The target is a DUF4258 domain-containing protein from Archangium violaceum, with the sequence: MSPQPLSEGYSLSQHAQQRMRMRGIPLEAVCAALWYGRVVRTRDAEFYVIGHQEIRRYAHEGIDLTAYEGVHVVCTDEGHILTVYRNRDLSHLRPRRYRSHWHHRGQR

The starting design is an 80-residue minibinder: DKFLLKELRFFKNRVREDLRYVEELAEELLEAAEDGDVSEEEMREMVRRFRNARRVFREHAQQLLEVLDDIEEAVEKALQ

The site combines a strand surface bearing target A45, F47, V74, L82, T83 and Y85, a helix presenting H15, R19, M22 and R23, and a loop containing N87 and D89. Two binder helices lie against it. All structures here are predicted, and every effect reflects a model's assessment of the interface, not a measurement.

The first design introduces V56S in the binder's second helix, where valine rests against target D89 and H92. This is computed to be favorable and becomes the working design. Serine stays against D89, hydrogen bonds to H92 and makes a backbone hydrogen bond to N87, suggesting that this polar patch suits a small hydroxyl side chain.

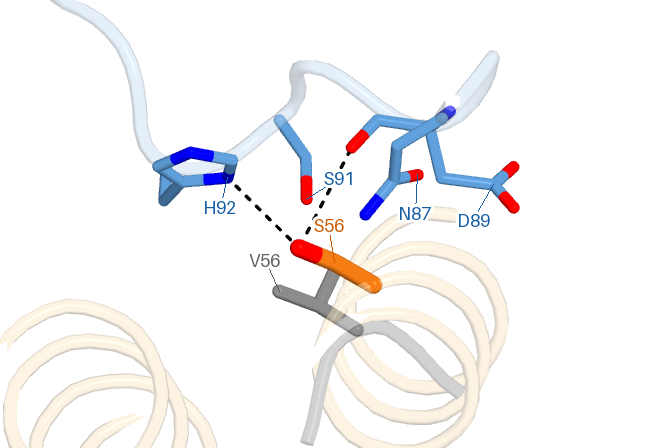
V56S beside target N87, D89, S91 and H92, with the old side chain gray, the new one orange and target residues blue. Throughout, dashed lines are the polar contacts of just the one model drawn; the discussion ignores those that don't recur across predictions.

F10E/Q63S replaces a phenylalanine lying on target A45, F47, V74 and Y85, and a glutamine that hydrogen bonds to R23 and touches Y85. The pair is computed to be strongly unfavorable. No reliable pose emerges; placing a charge on a hydrophobic surface is a plausible cause, although Q63S may contribute.

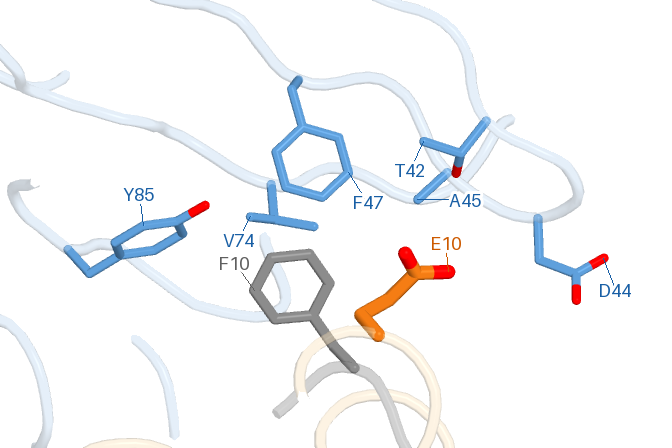
F10E with target T42, D44, A45, F47, V74 and Y85.

In R55V/E59T, the original side chains touch target D89 and N87, respectively. The computed effect is neutral, so neither mutation is kept. Threonine still meets N87, valine only grazes D89, and binder S56 loses its backbone bond to N87. The long charged side chains appear dispensable.

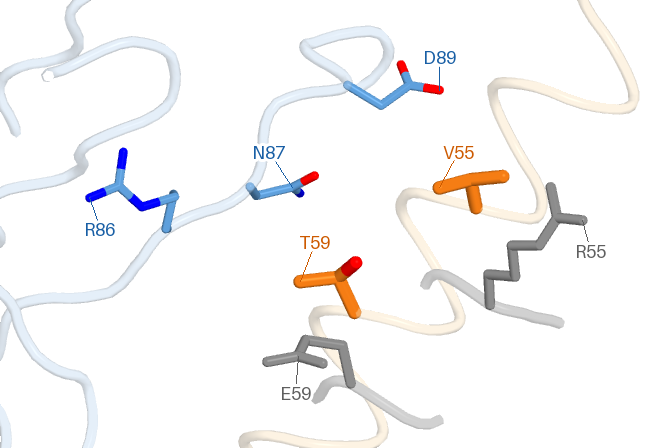
E59T and R55V near target R86, N87 and D89.

R20E/F50Y alters a residue in each helix, neither in steady contact with the target. The combination is computed to be favorable and joins the working design. Binder E20 forms a salt bridge with target R96, while Y50 makes no lasting contact. Charge complementarity may explain the gain, but the mutations are not tested separately.

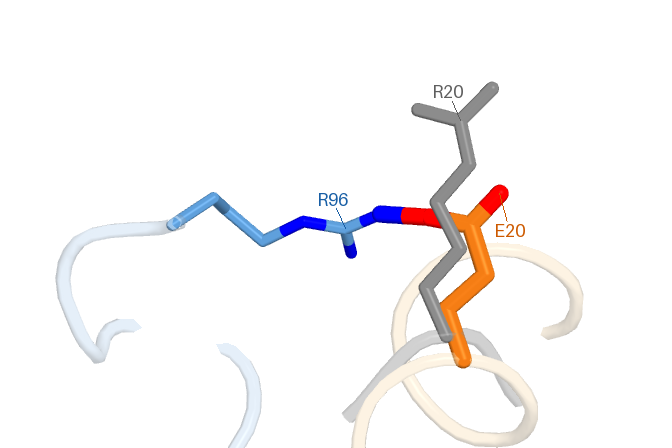
R20E and target R96.

F10M/V67T changes the phenylalanine on the strand surface and a valine that skims target R19. The result is computed to be strongly unfavorable. Methionine reaches F47 and V74 but not A45 or Y85, and T67 remains marginal. Salt bridges from binder E7 to R23 and binder R55 to D89 also disappear. Reduced hydrophobic coverage is a likely cost.

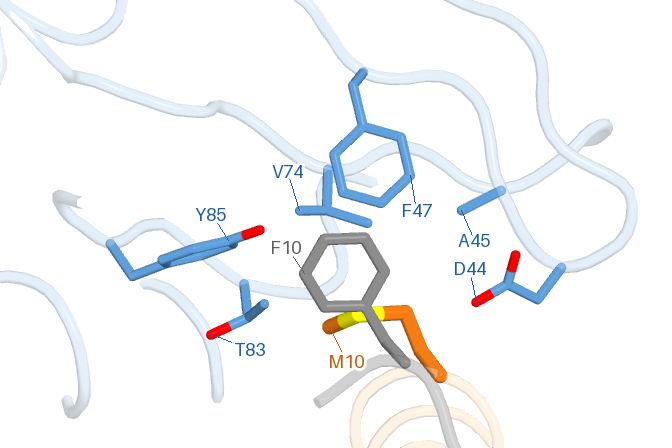
F10M with target D44, A45, F47, V74, T83 and Y85.

R55K/V67T pairs the same threonine with a change to the arginine that bridges to target D89. It is computed to be neutral and is set aside. Lysine finds no steady partner, T67 hardly reaches R19, and binder E7 loses its bridge to R23. Neither bridge seems essential.

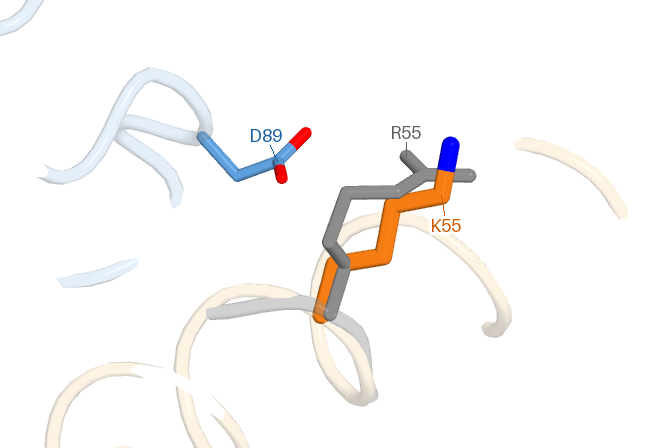
R55K and target D89.

In Q63N/V67T, the valine near target R19 changes along with the glutamine that contacts R23 and Y85. Computed to be favorable, this becomes the working design. N63 keeps Y85 but releases R23, as does binder E7, while T67 stays peripheral and binder E66 gains contact with M22. The shorter amide may let the helix settle more comfortably, though neither mutation is isolated.

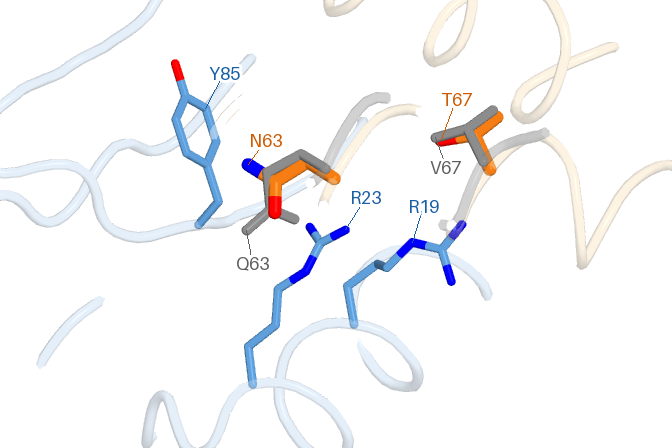
Q63N and V67T with target R19, R23 and Y85.

F57A removes a second-helix ring that has no consistent target partner. The change is computed to be neutral and is not retained. Alanine likewise stays clear of the target, which probably explains the tolerance, although binder E28 now touches H103.

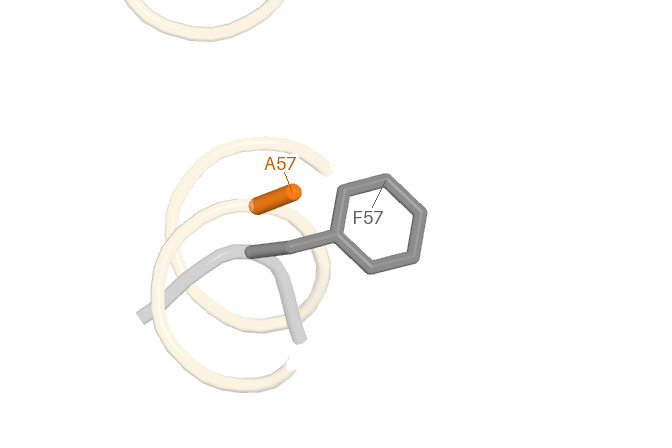
F57A, with no target residue close enough to be drawn.

E7H/F10H replaces the phenylalanine on the strands and a glutamate that hydrogen bonds to target H15 and T83 and pairs with R19. The design is computed to be strongly unfavorable and cannot be placed with confidence. Histidine lacks both glutamate's negative charge and phenylalanine's hydrophobicity, so either loss could matter.

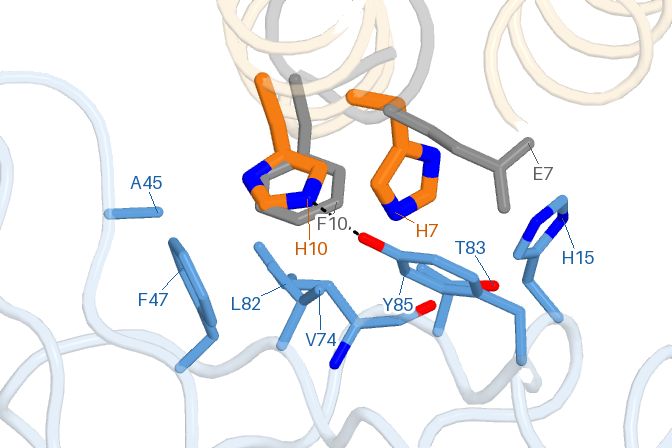
E7H and F10H with target H15, A45, F47, V74, L82, T83 and Y85.

E28L/T67Q changes a glutamate without stable target contacts and the threonine at the edge of target R19. Together they are computed to be unfavorable. L28 finds no partner, Q67 hydrogen bonds to R19, and binder E7 regains R23. However, binder F11 leaves T83 and S56 loses a hydrogen bond to N87, so a shift in the interface may outweigh the gains.

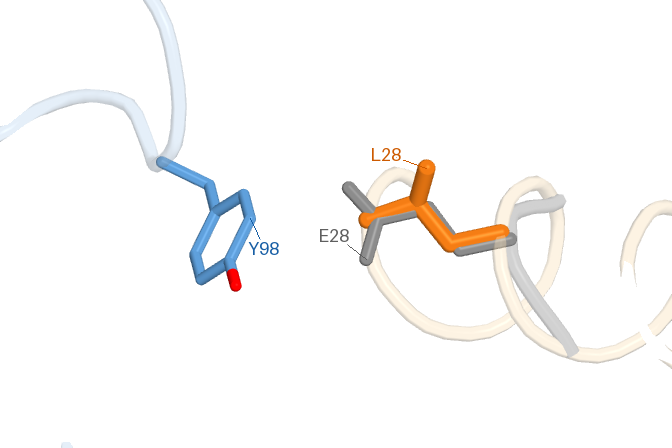
E28L near target Y98, with the old binder laid onto the new pose.

With F10K/E17R, positive charges replace the ring on the strands and a glutamate that just brushes target H92. This is computed to be strongly unfavorable, and the pose is too uncertain for contacts to be assigned. Lysine probably suits the hydrophobic patch poorly, and both mutations add positive charge opposite an arginine-rich target.

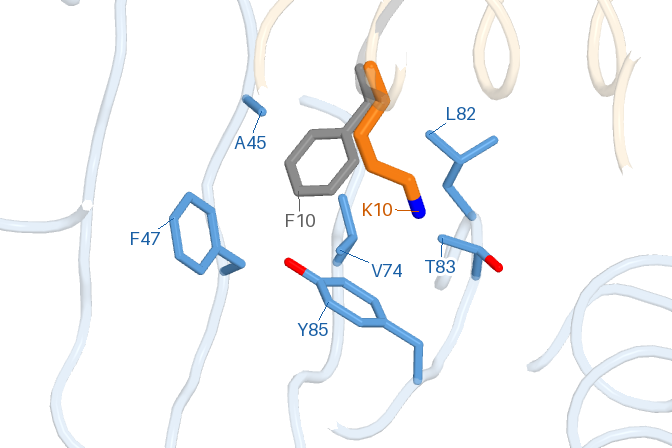
F10K with target A45, F47, V74, L82, T83 and Y85, the variant laid onto the earlier design's pose.

R9L/F10H combines histidine in place of that ring with a change to the neighboring arginine, which scarcely reaches target D44. The outcome is computed to be unfavorable. L9 lies against D44, while H10 keeps F47, V74 and Y85, hydrogen bonds to Y85 and loses A45. A smaller polar ring may be only a partial substitute, though the share due to R9L is unknown.

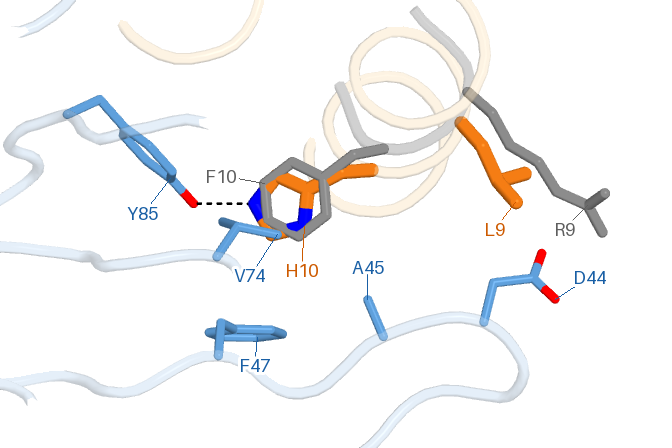
F10H and R9L with target D44, A45, F47, V74 and Y85.

K6D/Y21W replaces a lysine resting on target L82 and a tyrosine in glancing contact with S91. The computed effect is neutral, leaving the working design unchanged. D6 still touches L82, and W21 lies against R99. The tolerated charge reversal suggests that position 6 has no strict charge requirement.

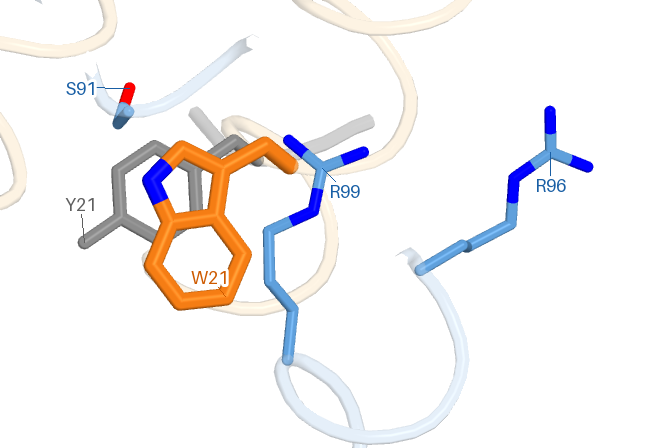
Y21W with target S91, R96 and R99.

E7H/F11W changes the glutamate held by target H15, R19 and T83, and a phenylalanine lying on T83 and Y85. It is computed to be strongly unfavorable, with no dependable pose. Both designs containing E7H behave this way, which points to the glutamate's polar network, but the bulkier tryptophan could also interfere.

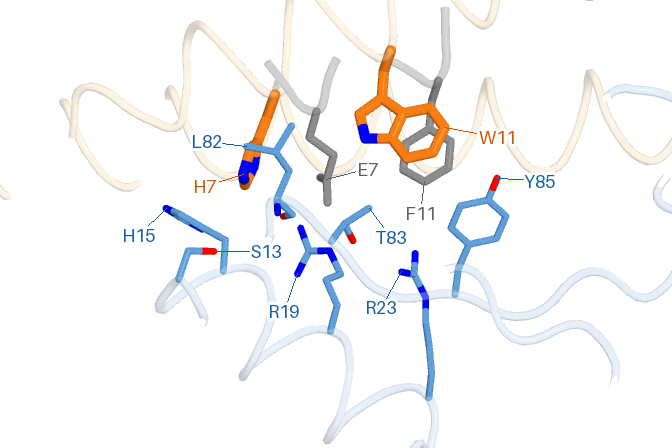
E7H and F11W with target S13, H15, R19, R23, L82, T83 and Y85.

F3N/S56V replaces a ring spanning target S13, H15, H80 and L82, and the serine that hydrogen bonds to N87. The pair is computed to be strongly unfavorable. N3 retains only L82, V56 returns to D89 and H92 without bonding to N87, and binder H60 also loses N87. Undoing the earlier serine gain probably adds to the cost of the lost aromatic packing.

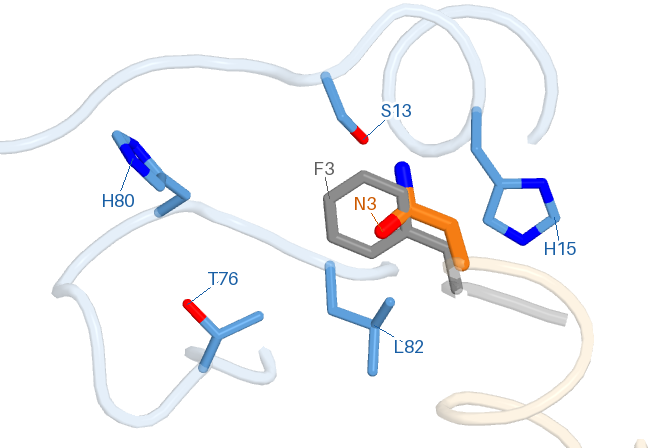
F3N with target S13, H15, T76, H80 and L82.

F10M alone exchanges the ring covering target A45, F47, V74 and Y85 for a flexible hydrophobic chain. This is computed to be strongly unfavorable. Methionine again keeps only F47 and V74, and a new contact between binder R14 and F47 does not compensate. The mutation is therefore costly without V67T, suggesting that the patch needs a broad, flat ring as well as hydrophobicity.

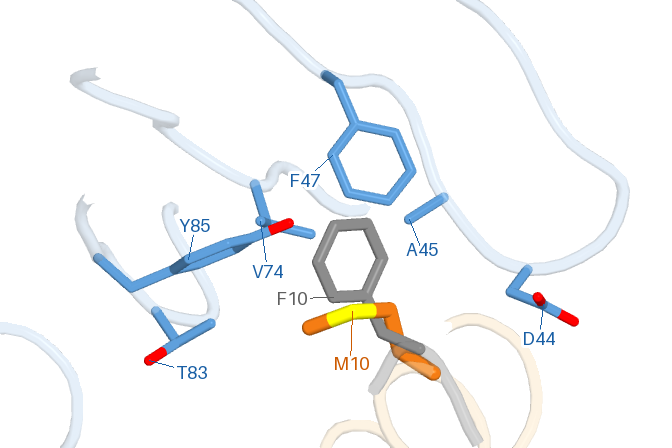
F10M with target D44, A45, F47, V74, T83 and Y85.

The best design overall carries R20E/F50Y/V56S/Q63N/V67T. It has a confidently predicted interface and is computed to be far more favorable than the start: DKFLLKELRFFKNRVREDLEYVEELAEELLEAAEDGDVSEEEMREMVRRYRNARRSFREHAQNLLETLDDIEEAVEKALQ

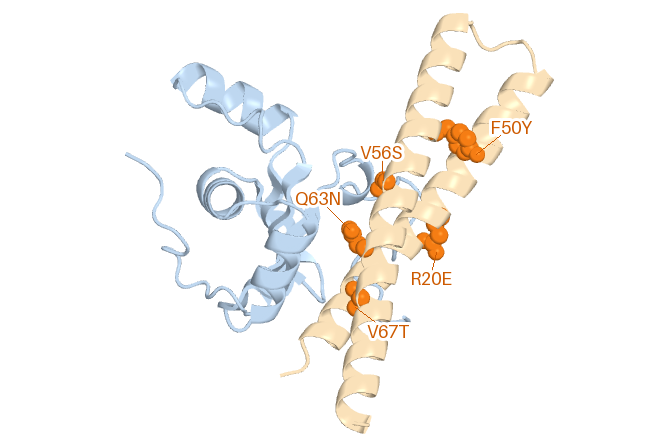
The final complex, with the target pale blue, the binder pale orange and side chains that differ from the start as orange spheres.

The predictions favor a first helix that lays phenylalanines on the target, most clearly binder F10 over A45, F47, V74 and Y85, supported by F3 near H15 and L82 and F11 on T83 and Y85. Among them, binder E7 supplies a carboxylate for H15, R19 and T83. The evidence for positions 3, 7 and 11 comes only from paired mutations.

On the second helix, the predictions favor a small polar serine at position 56, which joins binder H60 in hydrogen bonding to target N87. The best design also places N63 against Y85 and the untested acids E66 and D70 opposite R23 and R19. It retains E20, Y50 and T67, although none makes a steady contact in the final model, and positions 6, 21, 55, 57 and 59 appear tolerant. The changes to avoid are charged, polar or flexible replacements for F10, valine at position 56 and, less certainly, loss of the acid at 7 or the ring at 3.